# Shaping a minibinder against a tetratricopeptide repeat protein

The target was a tetratricopeptide repeat protein from Bacteroidaceae, or possibly a single domain of it. Its binding site, formed by helices and the loops between them, mixed hydrophobic patches with acidic and basic side chains.

Target sequence: MYLPAQDYENEGNFDDAFSWYNKAAMQGLADGINNVAMYYLEGLVVTLDVDKTINLLESIADKIPVAKINLACIYLEEKGCPQDSEKGMELLRHAVSGEGPAAFTIGKIHLGGMYGAPVDYKIAIKWFEKAYALEIYENVEILCDFYEGLYSRKVKNREKYKLWSDIRKDIAARKSDLYFQVLLTCR

Starting binder sequence: SYRGFSPEFKAQHRKNRAKLRKLLKAYYKAKDAGTPESKKEAAKLLAQIEELEQIIAKKIFEAGPYVR

Predicted structure:
């Protein structure tokens, strides 16, 4: 029953999406609990409740690394709780050991200079490359842009641009869905 | 699972990248000309480029620190 919830969200039908996520959460499914927590975090469909968000995420943090990532972001943004950037970053680092989304989030933090981190494009690139190694492919365009010199001329690198441009071409061409489906979905 | 960037973000990002490429092309043309007038134009273009780069970085971050 999870498939209809994502379709409802893409259509902006958040009430029906929440109903499906809540049903999954009541069955103890970790992905359902994570999505219900995000609704409480944003006050979407339900009244905003950060304490409930934290309790829900903590109940599944050892089951899915996604919950650690979201919990870390709550501490980093000071959203309804005392800010603890050190705790937030520690949670992200613990989530990274097998999860591309955590590496991608750390890269974005250094790209934007958020949460006390200075803007550092070289560090952001390092984390985006780690996220790719952990099968996050949506940042490949960002890596190409960096090495082309589009966002900062200081990180321009013709050899790296060639490498990542070839990777981008392989992803875009996707004439063998089986190869990319194994890389993108079977984890 | 990770949901990635929205179609709305992707569409806006393509427009911003295209604008940035046009500004960079004009910037290097003005920089290479080397006259006092073209140096003033290059400085104006560089300011616009840096502003757009900051906008793009902010939008990439805003595309979601949270995983759903």
């Amino acid at each position: 029953m999870y498939l209809p919830a994502q379709d409802y969200e893409n259509e902006g039908n958040f009430d029906d999406a929440f109903s499906w996520y809540n049903k999954a959460a009541m069955q103890g499914l970790a992905d359902g609990i994570n999505n219900v927590a995000m609704y409480y975090l944003e006050g979407l469909v339900v009244t905003l409740d950060v304490d409930k968000t934290i309790n829900l995420l903590e109940s599944i943090a050892d089951k899915i690394p996604v919950a650690k990532i979201n919990l870390a972001c709550i501490y980093l943004e000071e959203k309804g709780c005392p800010q603890d950037s050190e705790k937030g970053m520690e949670l992200l680092r613990h989530a990274v050991s097998g999860e591309g989304p955590a590496a991608f989030t750390i890269g974005k933090i250094h790209l934007g200079g958020m949460y006390g981190a200075p803007v550092d494009y070289k560090i952001a690139i390092k984390w985006f490359e780690k996220a790719y190694a952990l099968e996050i492919y949506e940042n490949v365009e960002i890596l190409c842009d960096f090495y082309e010199g589009l966002y900062s001329r200081k990180v321009k690198n013709r050899e790296k641009y060639k490498l990542w441009s070839d990777i981008r071409k392989d992803i875009a061409a996707r004439k063998s869905d089986l190869y990319f489906q194994v890389l993108l979905t079977c984890r | 699972s990770y949901r990635g960037f929205s179609p709305e973000f992707k569409a806006q990002h393509r427009k911003n990248r295209a604008k940035l490429r046009k500004l960079l092309k004009a910037y290097y043309k003005a920089k290479d000309a080397g006259t006092p007038e073209s140096k003033k134009e290059a400085a104006k273009l560089l300011a616009q480029i840096e502003e757009l780069e900051q906008i793009i970085a902010k939008k990439i971050f805003e595309a979601g620190p949270y995983v759903r």

All structures and binding outcomes described here were predicted by computer, and none was measured.

The 68-residue binder had two helices and a loop at each end. Its N-terminal loop lay against target F104, helix 1 ran past target D145 and L150, and helix 2 covered target K108, L111 and Y151. Its C-terminal loop reached the area around target N70 and C73. Each candidate was made from the running best, initially the starting binder, and compared with it.

## The helical face and its flanking loops

The first candidate carried E53M/I60M, both in helix 2. Binder E53 had rested against target Y151 and formed a salt bridge with R153, while binder I60 had sat among target K108, L111 and I142. The pair was computed to be unfavorable. No reliable bound arrangement emerged, so new contacts could not be assigned. Losing a polar group at 53 or exchanging branched isoleucine for flexible methionine at 60 could each have been responsible.

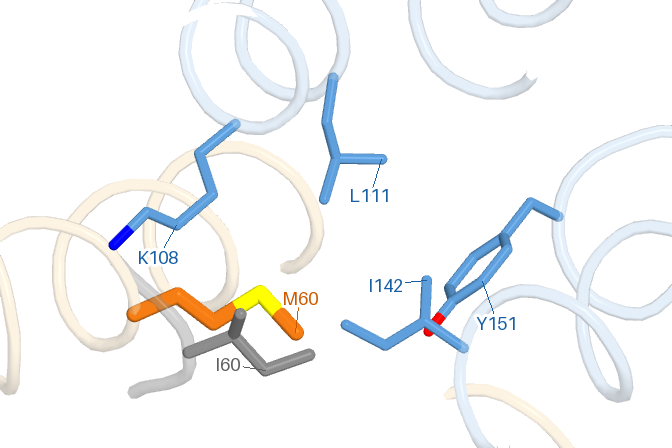
I60M is shown with the old side chain in gray, the new one in orange, and target K108, L111, I142 and Y151 in blue. These views use one predicted model apiece and draw its polar contacts as dashes; a bond that most other predictions lack is treated as absent in the text.

R17M replaced a helix 1 arginine that had made salt bridges with target E141 and D145 while lying near the like-charged target R168. The change was predicted to be harmless but offered no gain, and it was not kept. The methionine leaned on target D145 and L150. Elsewhere, binder Y28 met target R153 and binder I60 lost touch with target L111. New packing and relief from repulsion may have offset the missing salt bridges.

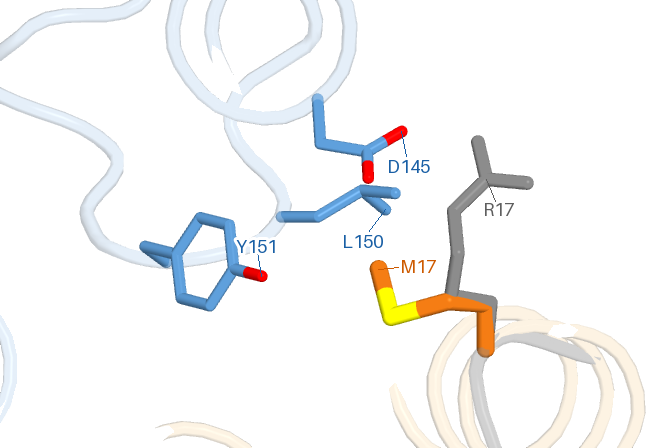
R17M is shown near target D145, L150 and Y151, with the old binder laid onto the new pose.

Also in helix 1, H13F/L20I altered a histidine that had hydrogen-bonded to target Y151 and a leucine that had touched target L150. The modelled interaction got weaker, and the binder could not be placed with confidence. Phenylalanine cannot supply histidine's hydrogen bond, and isoleucine branches closer to the backbone than leucine, so either change might have disturbed the fit.

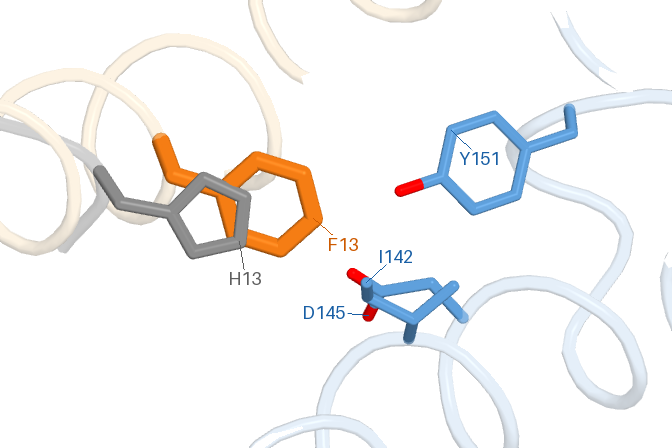
H13F is shown beside target I142, D145 and Y151.

R17E/V67A combined a charge reversal in helix 1 with a smaller side chain in the C-terminal loop. Binder R17 had paired with target E141 and D145. Binder V67 had nestled against target V66, I69 and P101, its backbone hydrogen-bonded to target N34 and N70. This candidate was expected to reduce affinity greatly, and it gave no dependable structure of the complex. A glutamate facing acidic residues would probably be repelled, and alanine would fill less of the valine's pocket, but the two effects could not be separated.

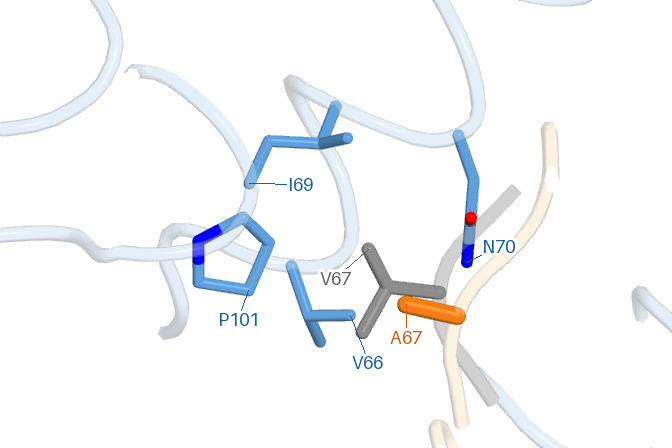
V67A is shown among target V66, I69, N70 and P101.

K10Y put an aromatic ring on helix 1, where lysine had made no lasting contact with the target. It was computed to be neutral and was not carried forward. The tyrosine only grazed target E138, E141 and K175, probably too lightly to matter. Other contacts shifted both ways: binder H13 gained a hydrogen bond to target D145, for example, while binder R21 lost its salt bridge to the same residue.

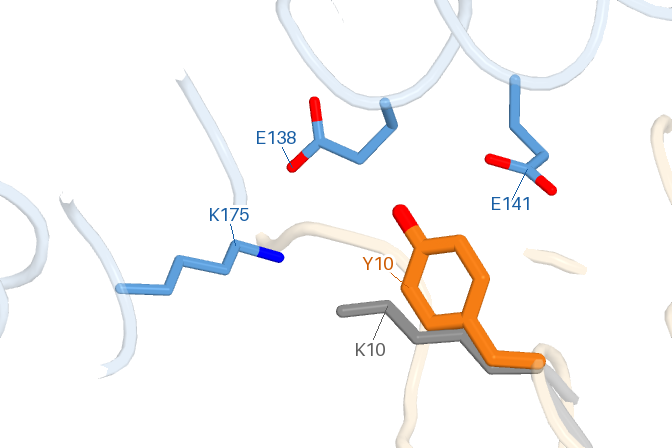
K10Y is shown with target E138, E141 and K175, the old binder superimposed on the new pose.

In helix 2, F61L removed a ring that had lain against target K108, M114 and Y115. The change was predicted to be harmful and left the binder's position uncertain. Leucine is also hydrophobic, which suggested that this patch needed the reach or flat face of phenylalanine.

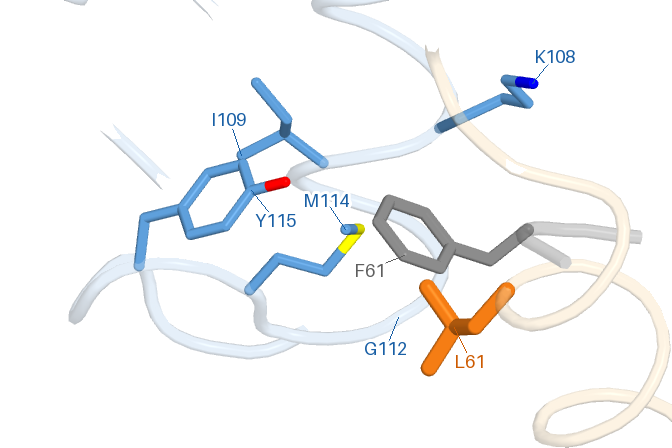
F61L is shown with target K108, I109, G112, M114 and Y115.

R21E reversed the charge of a helix 1 residue that had formed salt bridges with target D145 and E148 and touched L150. It was computed to be unfavorable. Without a trustworthy complex to inspect, the likeliest explanation was electrostatic, since a negative side chain would face the acidic residues that had attracted the arginine.

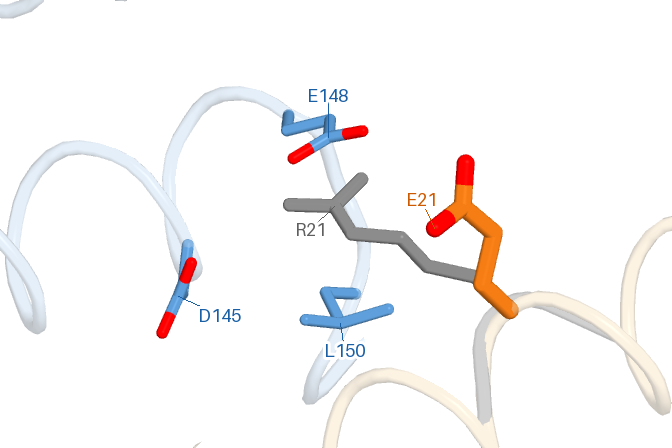
R21E is shown near target D145, E148 and L150, with the variant laid onto the earlier design's pose.

R3M changed an arginine in the N-terminal loop, which had made a salt bridge with target E9 and hydrogen bonds to target Y21 and N35. Affinity was expected to stay about the same, so the arginine remained. Methionine found no stable partner, and binder Y2 slipped off target F104. The arginine's contacts apparently added little, perhaps because water competes well for polar groups on a loop.

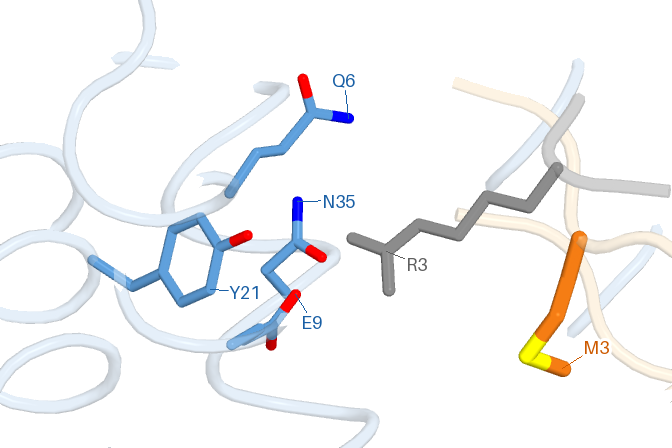
R3M is shown alongside target Q6, E9, Y21 and N35.

F5Y/V67M altered both terminal loops. Binder F5 had pressed against target F104, E138 and I142, and binder V67 had occupied the pocket lined by target V66, I69 and P101. Together the changes made the modelled interaction weaker, with no convincing placement of the binder. The added hydroxyl or the longer methionine might have crowded a close fit, though neither was tested alone.

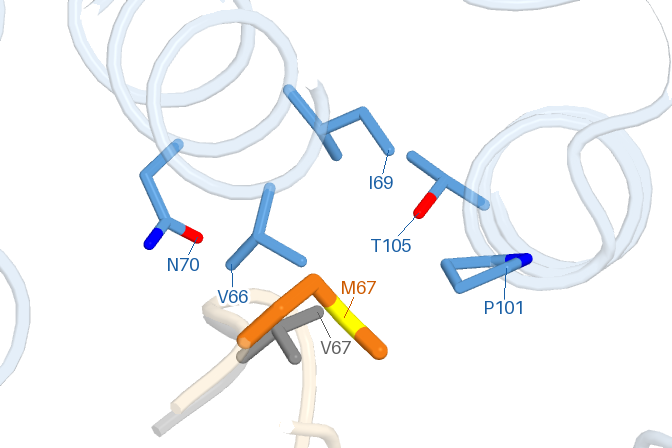
V67M is shown among target V66, I69, N70, P101 and T105.

## Helix 2 and the surface around target Y151

I60W introduced the largest aromatic side chain where isoleucine had fitted between target K108, L111 and I142. It was expected to reduce affinity, and the bound arrangement was too uncertain to read. The space may have suited a compact, branched residue, an interpretation also consistent with the earlier pair containing I60M.

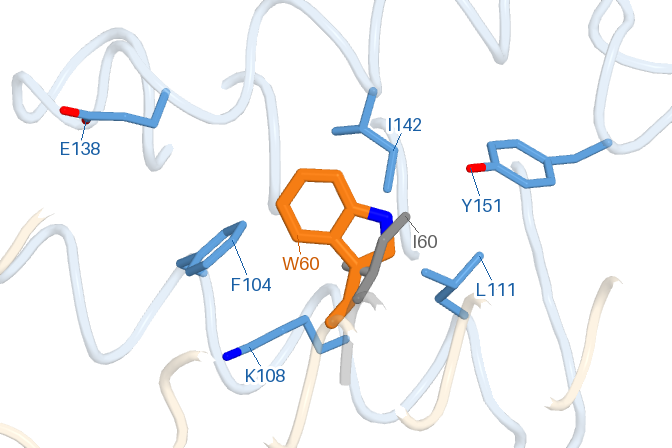
I60W is shown with target F104, K108, L111, E138, I142 and Y151.

E53Q exchanged an acid for an amide of nearly the same shape, at the position that had touched target Y151 and paired with target R153. The modelled interaction got much stronger, and this candidate replaced the starting binder as the running best. Glutamine stayed against target Y151 and hydrogen-bonded to the backbone of target L150 and Y151. Among other shifts, binder Y28 settled against target R153.

Unlike a carboxylate, an amide can donate hydrogen bonds, and these backbone bonds were plausibly worth more than the lost salt bridge. The methionine tried here earlier could not have donated them either.

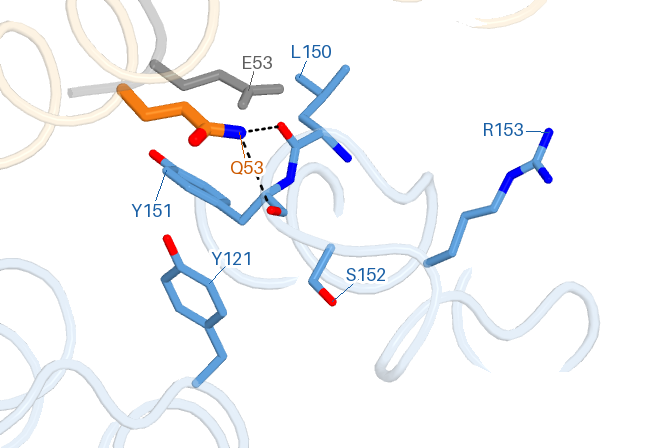
E53Q is shown beside target Y121, L150, Y151, S152 and R153.

## Helix 1 and the terminal loops

K10Y/P65L was built on the binder carrying E53Q. Binder K10 now lay near the like-charged target K175, while P65, in the C-terminal loop, had only brushed target C73 and K108. The combination was predicted to be helpful, and both changes entered the running best.

The tyrosine rested on target E141 and the leucine on target C73 and E77. Neighboring binder Y66 gained contact with target I74 and a hydrogen bond to the backbone of target C73. Fuller packing by the loop was a plausible cause, given that K10Y alone had made no difference. That test preceded E53Q, however, so removing repulsion from target K175 could also have contributed.

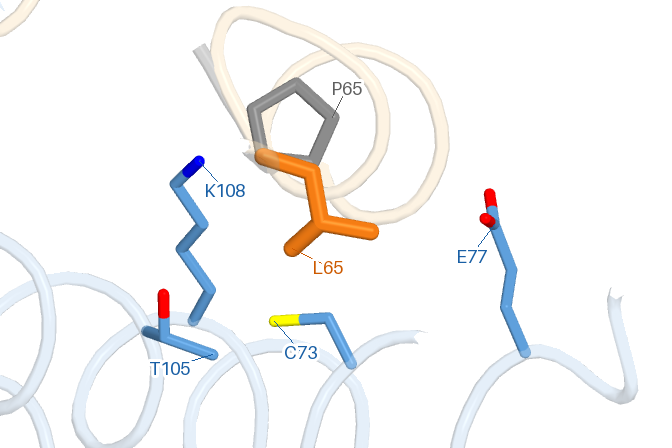
P65L is shown with target C73, E77, T105 and K108.

R17F placed a ring where arginine had bridged to target E141 and D145, touched L150 and lain close to R168. It was computed to be strongly unfavorable. Phenylalanine contacted target D145, L150 and Y151, while binder Q53 lost its packing against target Y151. Because methionine had been tolerated at 17, the missing salt bridges were probably not the whole explanation. The rigid ring may have disturbed the fit around binder Q53, although the two substitutions were tested in different backgrounds.

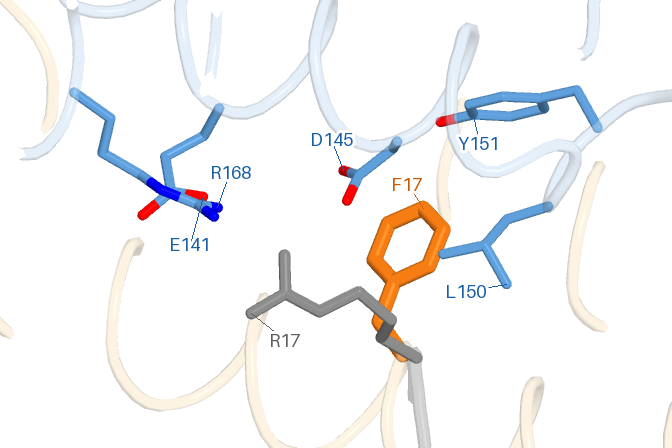
R17F is shown among target E141, D145, L150, Y151 and R168.

In the N-terminal loop, G4P replaced a glycine that had made only glancing contact with target E138. The change was expected to enhance affinity and joined the running best. Proline lay against target F104 and E138, although some contacts disappeared, including the salt bridge from binder R3 to target E9. Its ring added nonpolar surface and, by restricting the backbone, may have lowered the cost of ordering the loop.

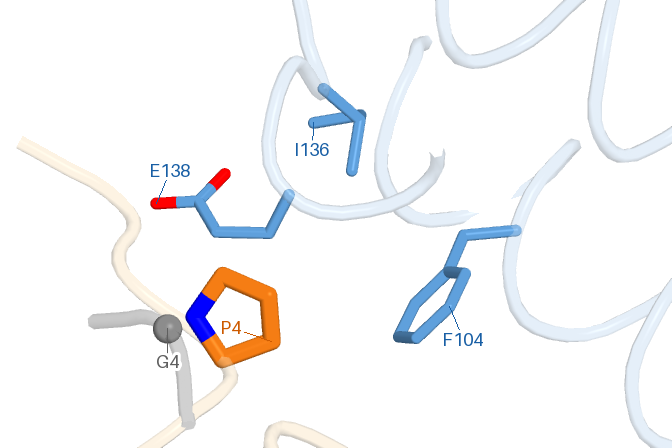
G4P is shown next to target F104, I136 and E138.

A11L enlarged a helix 1 residue that had scarcely reached target L183. The modelled interaction was essentially unchanged, and alanine was retained. Leucine made no persistent contact with the target, so its extra surface presumably went unused. A new salt bridge between binder R3 and target D177 brought no evident benefit.

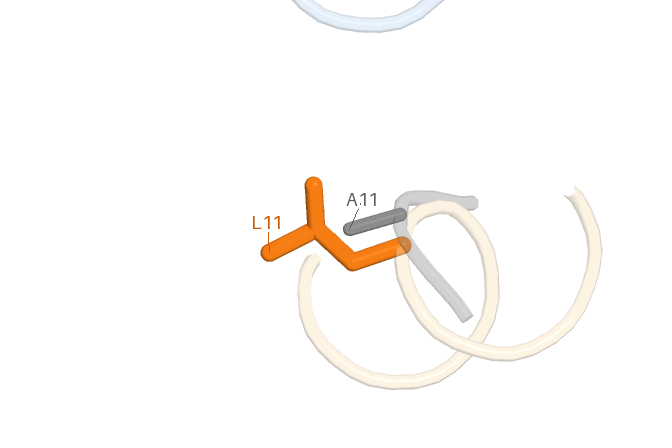
A11L is shown with no target residue close enough to be drawn.

Y66K changed a C-terminal loop tyrosine that had been surrounded by target M38, L41, N70, C73, I74 and E77, with hydrogen bonds to E77 and the backbone of C73. This candidate was predicted to be very harmful. Lysine kept none of those contacts and lay near the positive target K79, while binder L65 lost contact with target E77. An emptied pocket and charge repulsion probably acted together.

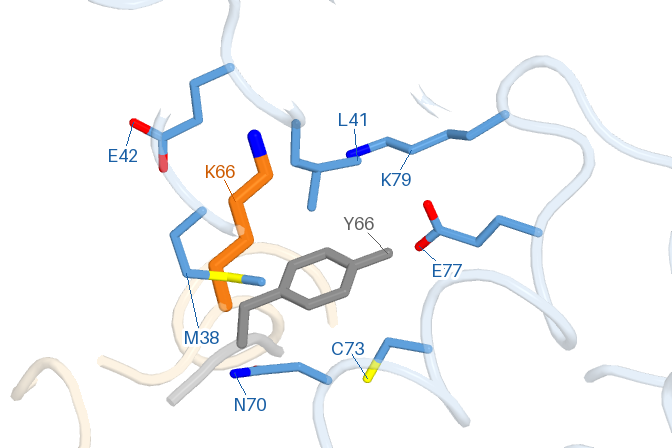
Y66K is shown with target M38, L41, E42, N70, C73, E77 and K79.

## The interface as a whole

The overall best design carried G4P/K10Y/E53Q/P65L. Its modelled interaction was much stronger than that of the starting binder, and its interface was predicted with confidence. In this complex, binder Y10 reached target Y179, F180 and L183 as well as E141.

Final binder sequence: SYRPFSPEFYAQHRKNRAKLRKLLKAYYKAKDAGTPESKKEAAKLLAQIEELQQIIAKKIFEAGLYVR

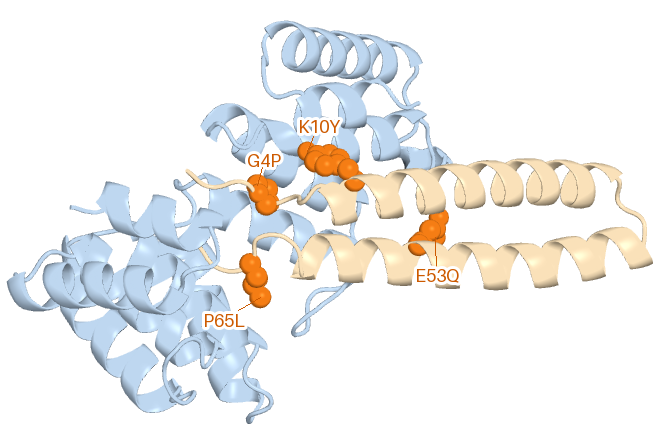
The whole final complex is shown with the target in pale blue, the binder in pale orange, and the side chains that differ from the start as orange spheres.

The predictions favored a binder with an amide at 53 to bond with the backbone of target L150 and Y151, a compact isoleucine at 60, and aromatic rings at 61 and 66, facing target M114 and C73 respectively. They also favored proline at 4 against target F104 and, as a pair, tyrosine at 10 with leucine at 65. Beside the target's acidic stretch, arginine suited binder position 21, while 17 accepted arginine or, in the starting background, flexible methionine. Binder F5, H13, L20 and V67 seemed worth keeping, though they were changed only in pairs.

Binder positions 3 and 11 tolerated the hydrophobic residues tried but gained nothing from them. The predictions argued against placing negative charge opposite target D145 and E148, putting bulky rings at binder positions 17 or 60, and removing the rings at 61 or 66.